Q: The target is Transcriptional regulatory protein, C terminal, from Actinomycetota.

Target sequence: MQHVGPLAIDRRTRQVHLAGDAVALTPKEFDLLAYLPTDAGAVYSRQQILDEVWDPHFFGPTKTLDAHIAALRRKLGDTAWIATVRGVGFRLVDPTAETPTSPAADRPGAVPR

Starting antibody Fv: VH: QVQLQESGPGLVKPSETLSLTCTVSGFSIKNKSVHWVRQAPGKGLEWLGVIQGTGWTTYNTPFTSRLTISVDTSKNQFSLKLSSVTAADTAVYYCAREDKTALAHWGQGTLVTVSS VL: EIVLTQSPDFQSVTPKEKVTITCRASQSVGKMLHWYQQKPDQSPKLLIKHASTLESGIPSRFSGSGSGTDFTLTINSLEAEDAATYYCQQGYSLIFTFGQGTKLEIK

Here is the predicted structure of the unmutated complex.
Amino acid sequence: MQHVGPLAIDRRTRQVHLAGDAVALTPKEFDLLAYLPTDAGAVYSRQQILDEVWDPHFFGPTKTLDAHIAALRRKLGDTAWIATVRGVGFRLVDPTAETPTSPAADRPGAVPR
Amino acid sequence: QVQLQESGPGLVKPSETLSLTCTVSGFSIKNKSVHWVRQAPGKGLEWLGVIQGTGWTTYNTPFTSRLTISVDTSKNQFSLKLSSVTAADTAVYYCAREDKTALAHWGQGTLVTVSS
Amino acid sequence: EIVLTQSPDFQSVTPKEKVTITCRASQSVGKMLHWYQQKPDQSPKLLIKHASTLESGIPSRFSGSGSGTDFTLTINSLEAEDAATYYCQQGYSLIFTFGQGTKLEIK
Repeated sequence: MQHVGPLAIDRRTRQVHLAGDAVALTPKEFDLLAYLPTDAGAVYSRQQILDEVWDPHFFGPTKTLDAHIAALRRKLGDTAWIATVRGVGFRLVDPTAETPTSPAADRPGAVPR
Repeated sequence: QVQLQESGPGLVKPSETLSLTCTVSGFSIKNKSVHWVRQAPGKGLEWLGVIQGTGWTTYNTPFTSRLTISVDTSKNQFSLKLSSVTAADTAVYYCAREDKTALAHWGQGTLVTVSS
Repeated sequence: EIVLTQSPDFQSVTPKEKVTITCRASQSVGKMLHWYQQKPDQSPKLLIKHASTLESGIPSRFSGSGSGTDFTLTINSLEAEDAATYYCQQGYSLIFTFGQGTKLEIK
């Protein structure tokens, strides 16, 4: 089982949970989501993703990758989960891991220092 | 708190373009998706399409030639344009914000009547 | 396109009774099936998300169950305020669809 922050990906069972809640993915959406964190934080080009997730012998509709990226962004509840790196490709990121500047001294349970 | 509000003209002539605005507050527009849904008088809900804060759109199949959904992040606004309208496009139009495929927050709706 | 078929189209029930409304999908949607309540002249209101999760602020007499193609909305001990039209919606495919609606009246 792999974790990207609150996102849990189980490749053996093909189950995905976000903060403990099951996320229903189509088979191709799962393959895409499971590929992106192969090397945590890495950026994968469109061609790398197509080659690894879409077998070239089973090419889908003309908008296949972009449509699946859009579907994943919706199902994860925040488009920031999948970052577009312009001119390079896509990266899976945990948008909840970024701590905004805050008066952290006032927040219960926060230990910013 | 999340709020959405539809606005636009209530009457549109046949063959013209229906144009609506959804003004939003209480969430980061670029990280979320907003949907348009309509309901003809006495009928059920009909999904029209969605725009993600990235600008990516998906339209319901019958509307692909007539529907444009757009976003202006500087104004916290989403827009809908439906061209070549007929009486069949008379409906209450809603915008709604998605939370993991559920439409958790809805505007109050705005009635658009297509009449000559 | 994933077609959602609700049953019944209309039901008249006595207060305090249990009501069951079903939604059948033309293909599996996993648990990405959501239920809405719409009262006359109001916007739809999310009741149940992801088949069985009660939305915050919704009374516990509402519950949902199912996965795949067969889903049920249950209202235990119906109250007069529950008179409304109920819709299911799938979010599994790129194109969302709604069921045709179930109108519920209270005797």

A: All structures and effects on binding here are computed, and none has been measured.

Q: Numbering each chain sequentially, what do heavy-chain Thr54→Asn and light-chain Gly91→Tyr do?

A: They give a predicted loss. Thr54, in CDR-H2, grazes target Arg73 and Thr79, while Gly91, in CDR-L3, grazes target Lys75. A tyrosine may not fit where glycine sits, but the variant cannot be placed reliably, and either substitution could be responsible.

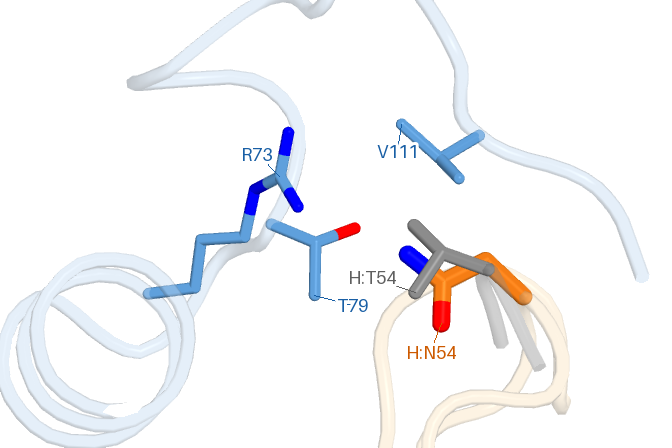
Heavy-chain Thr54→Asn, with the old side chain gray, the new one orange, and target Arg73, Thr79 and Val111 blue. In every panel, a dashed line is a polar contact in that particular model; the description keeps to bonds found in a majority of the models.

Q: What about heavy-chain Lys100→Trp with light-chain Met32→Tyr?

A: Predicted binding is weaker than for the start. Lys100 in CDR-H3 rests against target Gly77, and Met32 in CDR-L1 against target Val23, Ala24 and Lys75. Rigid rings may follow this surface less easily than flexible chains, though their positions are uncertain.

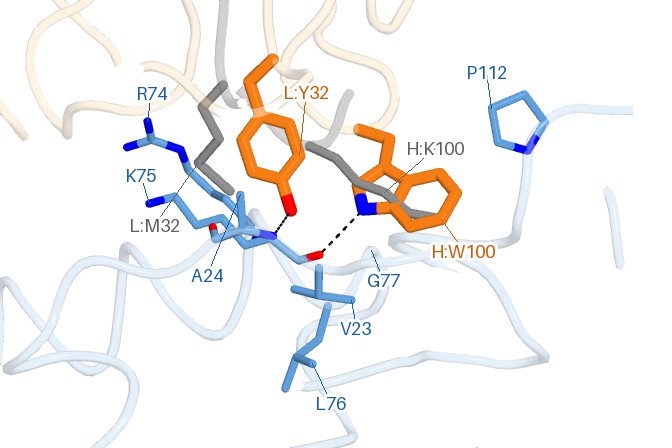
Heavy-chain Lys100→Trp and light-chain Met32→Tyr, with target Val23, Ala24, Lys75 and Gly77.

Q: And Thr53→Asn with Tyr92→Ala, both light-chain substitutions?

A: The pair ranks lower, so the start remains the incumbent. Thr53 in CDR-L2 has no lasting contact, whereas Tyr92 in CDR-L3 lies against target Leu25 and Thr26 and hydrogen-bonds through its backbone to target Lys75. Losing the ring's broad surface is a plausible cause, without a dependable structure to confirm it.

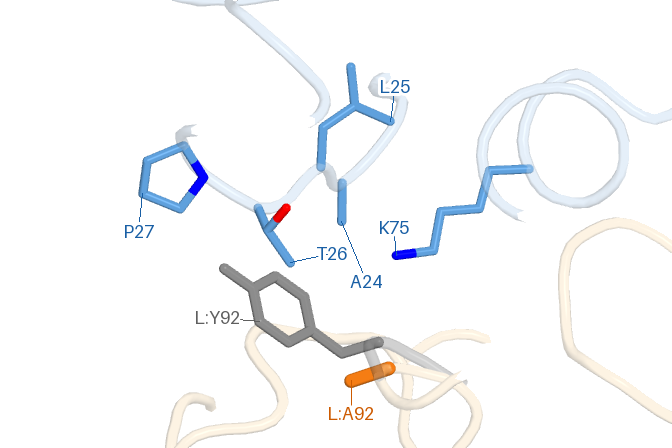
Light-chain Tyr92→Ala, with target Leu25, Thr26 and Lys75.

Q: How does light-chain Ser93→Thr fare?

A: It brings a predicted gain and becomes the incumbent. Either residue at this CDR-L3 position only brushes target Arg74. Elsewhere, that arginine gains a salt bridge with heavy-chain Glu98 and loses its contact with heavy-chain Val50. Threonine's branched side chain may adjust the loop, which would make the benefit indirect.

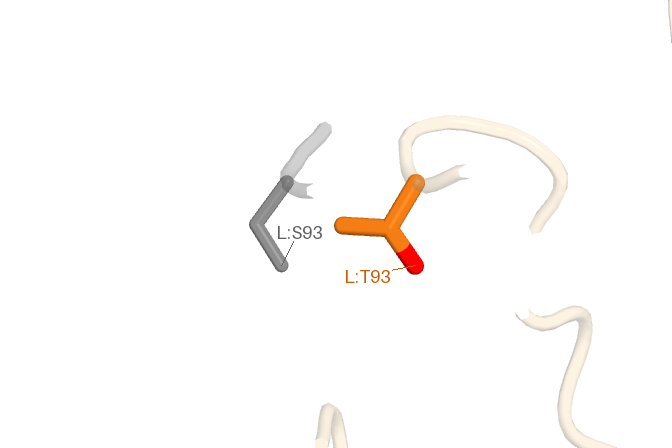
Light-chain Ser93→Thr, with no target residue near enough to draw.

Q: What happens with light-chain Ile95→Pro?

A: The modelled interaction gets much weaker. Ile95 has no consistent contact with the target, and the variant's placement is unresolved, so contacts offer no explanation. Proline restricts the backbone and might distort CDR-L3 beside light-chain Leu94, which meets target Ala67, Ala71 and Arg74 in the starting design.

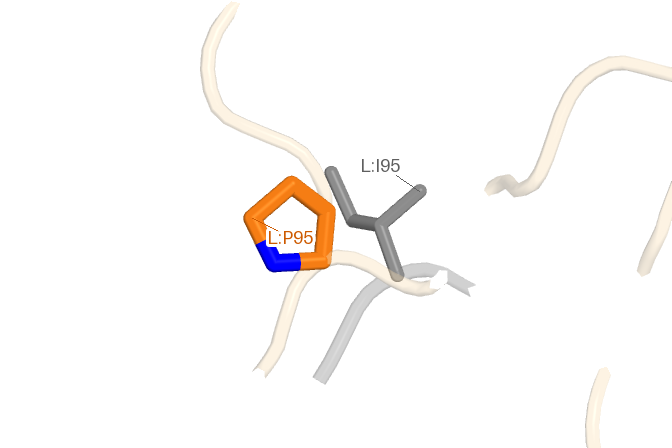
Light-chain Ile95→Pro, with no target residue within drawing range.

Q: What comes of combining light-chain Gly91→Ala and Thr93→Glu?

A: A large predicted loss. Gly91 and Thr93 only skim target Lys75 and Arg74, respectively. Glutamate near an arginine might look attractive, but no trustworthy arrangement emerges. The loop may need glycine's small size or tolerate the charge poorly; this trial cannot separate the two.

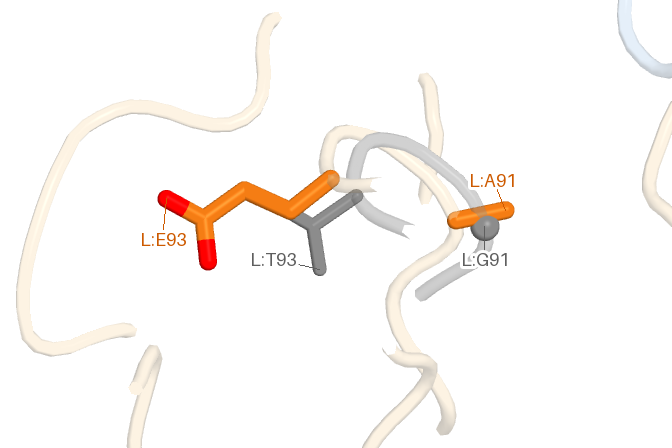
Light-chain Gly91→Ala and Thr93→Glu, with no target residue close enough to show.

Q: And heavy-chain Lys100→Trp together with Thr101→Tyr?

A: This variant ranks far lower. In the incumbent, Lys100 touches target Leu18 and Gly77, and Thr101 sits against target Lys75. Adjacent aromatic rings could overcrowd this part of CDR-H3, although their contacts cannot be established.

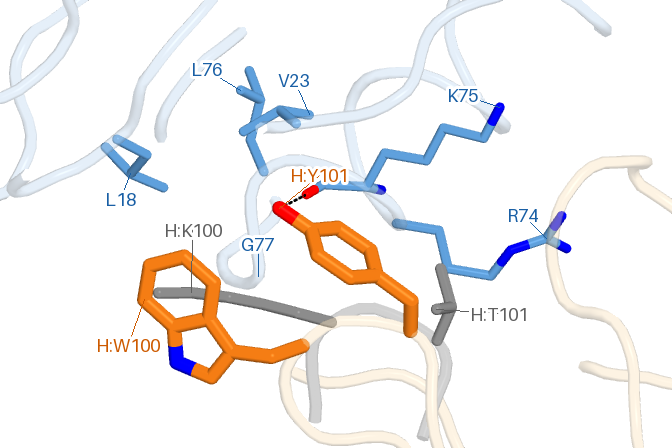
Heavy-chain Lys100→Trp and Thr101→Tyr, with target Leu18, Lys75 and Gly77.

Q: What do heavy-chain Asn31→Gly and Gln52→Ala do?

A: The result is expected to be a much weaker binder. Asn31 in CDR-H1 contacts target Asp78 and shares a backbone-to-backbone hydrogen bond with target Thr79. Gln52 in CDR-H2 lies against target Ala70 and Arg74, hydrogen-bonding to the alanine's backbone. The new geometry is uncertain, but removing both amide side chains probably sacrifices useful contacts, and glycine may loosen its loop.

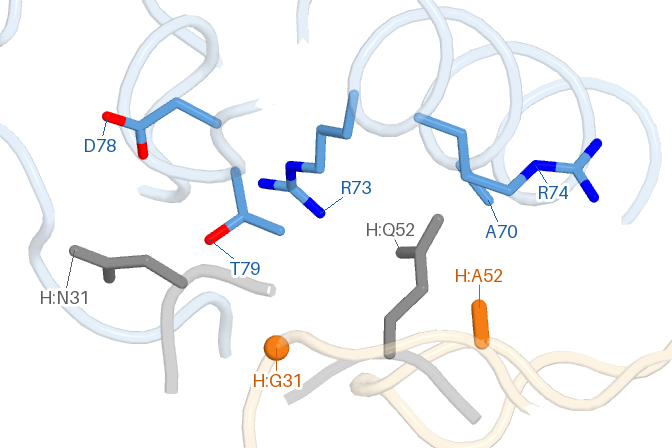
Heavy-chain Gln52→Ala and Asn31→Gly, with target Ala70, Arg74, Asp78 and Thr79.

Q: How about heavy-chain Thr58→His?

A: Predicted binding is stronger, and the substitution is carried forward. Neither residue at this CDR-H2 position keeps contact with the target. Heavy-chain Asn31 gains a hydrogen bond to target Asp78, while heavy-chain Trp56 loses contact with target Asp66. A small shift in how the antibody sits could account for the gain.

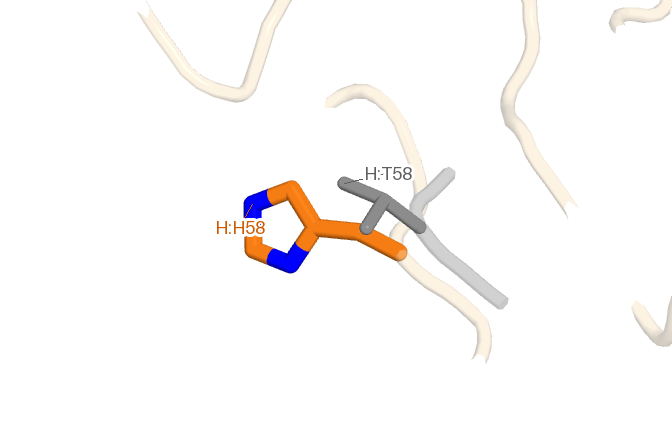
Heavy-chain Thr58→His, with no target residue near enough to appear.

Q: What follows from heavy-chain Glu98→Asp with light-chain Thr93→Asn?

A: The pair ranks higher and becomes the incumbent. Asp98, in CDR-H3, still lies against target Arg74 but lacks the salt bridge that glutamate makes. Asn93 brushes the same arginine, as threonine does. These contacts do not explain the gain, but they show that a design can lose a salt bridge and still rise.

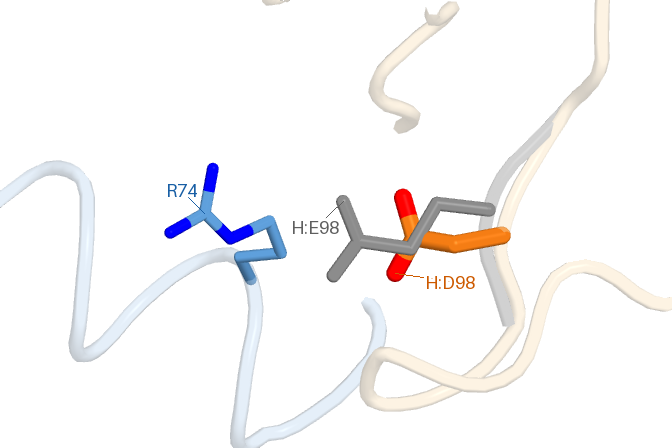
Heavy-chain Glu98→Asp, with target Arg74.

Q: And heavy-chain Asn31→Gln with Trp56→Ala?

A: Predicted binding is far weaker, with no reliable placement. Asn31 hydrogen-bonds to target Asp78 and Thr79, and Trp56 in CDR-H2 covers Ala67 and Ala70 on a target helix. The longer glutamine may misalign the bond to the aspartate, while alanine would offer much less nonpolar surface than tryptophan. Either could matter.

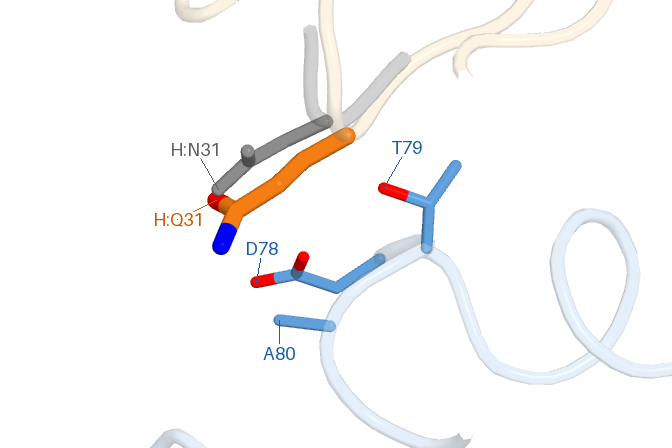
Heavy-chain Asn31→Gln, laid onto the earlier design's pose, with target Asp78, Thr79 and Ala80.

Q: What does heavy-chain Asp98→Glu do alone?

A: The modelled interaction gets weaker, so aspartate stays. Glutamate contacts target Arg74, this time without a salt bridge, and light-chain Met32 gains a contact with target Val23. This trial isolates a preference for the shorter acid, at least alongside light-chain Asn93, though the contacts give no clear reason.

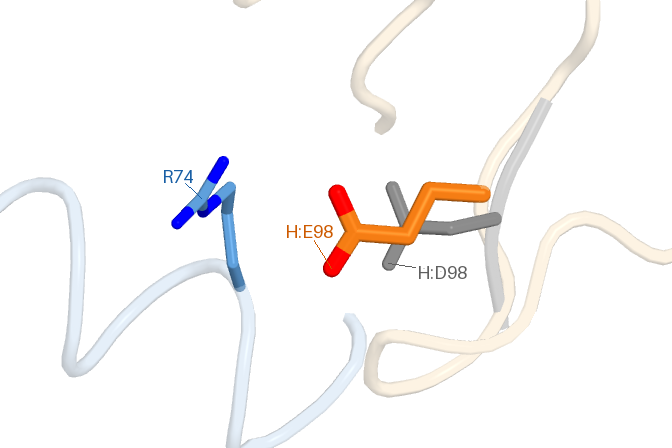
Heavy-chain Asp98→Glu, with target Arg74.

Q: How do heavy-chain Gln52→Asp and light-chain Met32→Leu compare with the incumbent?

A: They rank lower. Leucine keeps methionine's contacts with target Ala24 and Lys75. Aspartate loses glutamine's hydrogen bond to the backbone of target Ala70 and only grazes that residue and target Thr79. Heavy-chain Thr54 also loses its contact with Thr79, while light-chain Leu94 gains one with target Ala67. Aspartate is the likelier cause, being shorter and normally unable to donate a side-chain hydrogen bond.

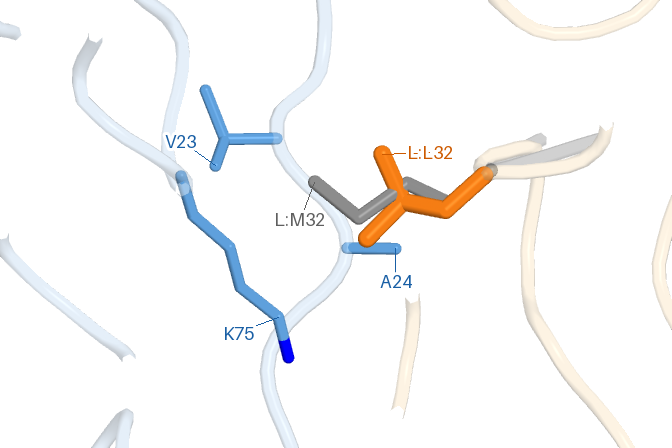
Light-chain Met32→Leu, with target Val23, Ala24 and Lys75.

Q: What about heavy-chain Lys100→Tyr?

A: It produces a large predicted loss. Lysine lies along target Leu18, Leu76 and Gly77; where tyrosine would sit is unclear. Together with the trials containing tryptophan here, this single substitution suggests that the site suits a slender, flexible, positively charged side chain better than a ring.

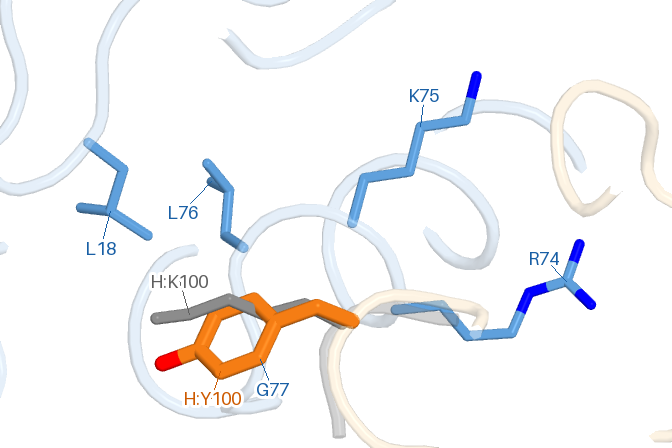
Heavy-chain Lys100→Tyr, with target Leu18, Leu76 and Gly77.

Q: And heavy-chain Thr54→Glu with light-chain Asn93→Thr?

A: The modelled interaction gets stronger, and both are kept. Glu54 gives up threonine's contact with target Thr79 and finds no steady partner, while position 93 still just brushes target Arg74. However, heavy-chain Gln52 now reaches target Arg73 and Thr79, and light-chain Leu94 meets target Ala67. Better seating of these neighbours may be the reason, but neither substitution can be credited alone.

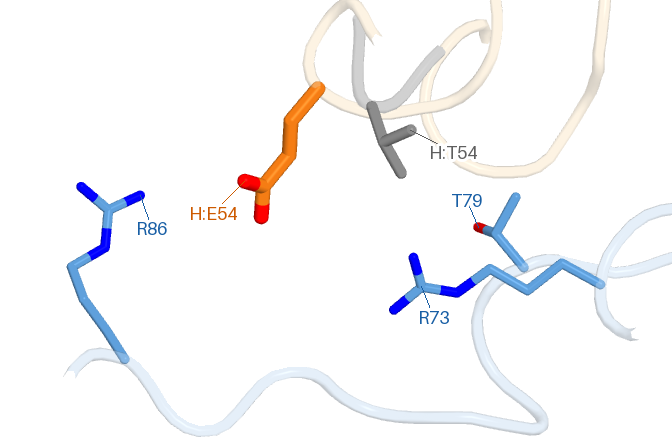
Heavy-chain Thr54→Glu, with target Arg73, Thr79 and Arg86.

Q: What happens with heavy-chain Asp98→Leu and Thr101→Ile?

A: That design is expected to be a far weaker binder. Asp98 now makes only a glancing contact with target Arg74, and Thr101 rests against target Lys75. Replacing an acid and a hydroxyl with hydrocarbon may suit these positively charged residues poorly, though the variant's own contacts are uncertain.

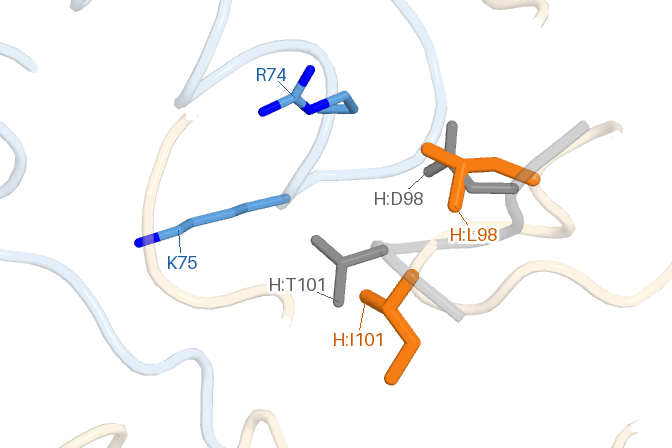
Heavy-chain Thr101→Ile and Asp98→Leu, laid onto the earlier design's pose, with target Arg74 and Lys75.

Q: How does light-chain Tyr92→Trp fare?

A: It ranks far lower. Tryptophan retains the contacts with target Ala24, Leu25 and Thr26 and the hydrogen bond from its backbone to target Lys75, so the contacts do not explain the loss. The larger ring may fit less comfortably despite touching the same residues.

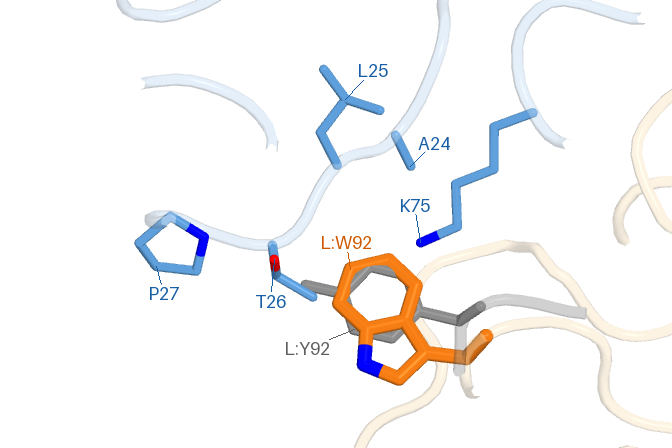
Light-chain Tyr92→Trp, with target Ala24, Leu25, Thr26 and Lys75.

Q: Which design ranks highest overall?

A: The one carrying heavy-chain Thr54→Glu, Thr58→His and Glu98→Asp, plus light-chain Ser93→Thr. Its predicted binding is far stronger than the start's, and its interface is modelled with confidence.

Final sequence: VH: QVQLQESGPGLVKPSETLSLTCTVSGFSIKNKSVHWVRQAPGKGLEWLGVIQGEGWTHYNTPFTSRLTISVDTSKNQFSLKLSSVTAADTAVYYCARDDKTALAHWGQGTLVTVSS VL: EIVLTQSPDFQSVTPKEKVTITCRASQSVGKMLHWYQQKPDQSPKLLIKHASTLESGIPSRFSGSGSGTDFTLTINSLEAEDAATYYCQQGYTLIFTFGQGTKLEIK

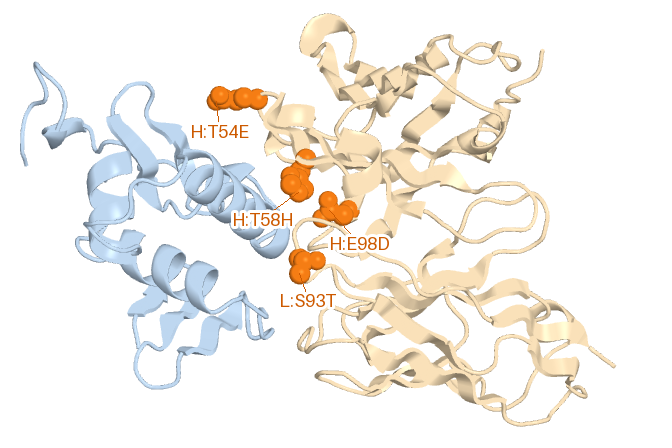
The whole final complex, with the target pale blue, the binder pale orange, and side chains that differ from the start as orange spheres.

Q: What does this target want from a binder?

A: The predictions favor a binder that follows the target from Ala67 to Thr79. On the helical part, they favor large nonpolar side chains over the target's alanines: heavy-chain Trp56 on Ala67 and Ala70, and light-chain Leu94 on Ala67 and Ala71. Amides appear to suit the hydrogen-bonding sites, with heavy-chain Gln52 at the backbone of target Ala70 and heavy-chain Asn31 at target Asp78. Heavy-chain Lys30 and Lys32 add bonds to target Thr79 and Gly77.

In the heavy-chain CDR3, they favor a short acid at 98 near target Arg74, flexible lysine at 100 and, less certainly, small polar threonine at 101. Light-chain position 92 prefers tyrosine against target Ala24 to Thr26. Positions with little direct contact matter too, as heavy-chain His58 and light-chain Thr93 show.

The clearest things to avoid are tyrosine at heavy-chain 100, tryptophan at light-chain 92 and proline at light-chain 95. Paired trials also caution against enlarging light-chain Gly91, trimming the main contact residues, or putting purely nonpolar side chains at heavy-chain 98 and 101.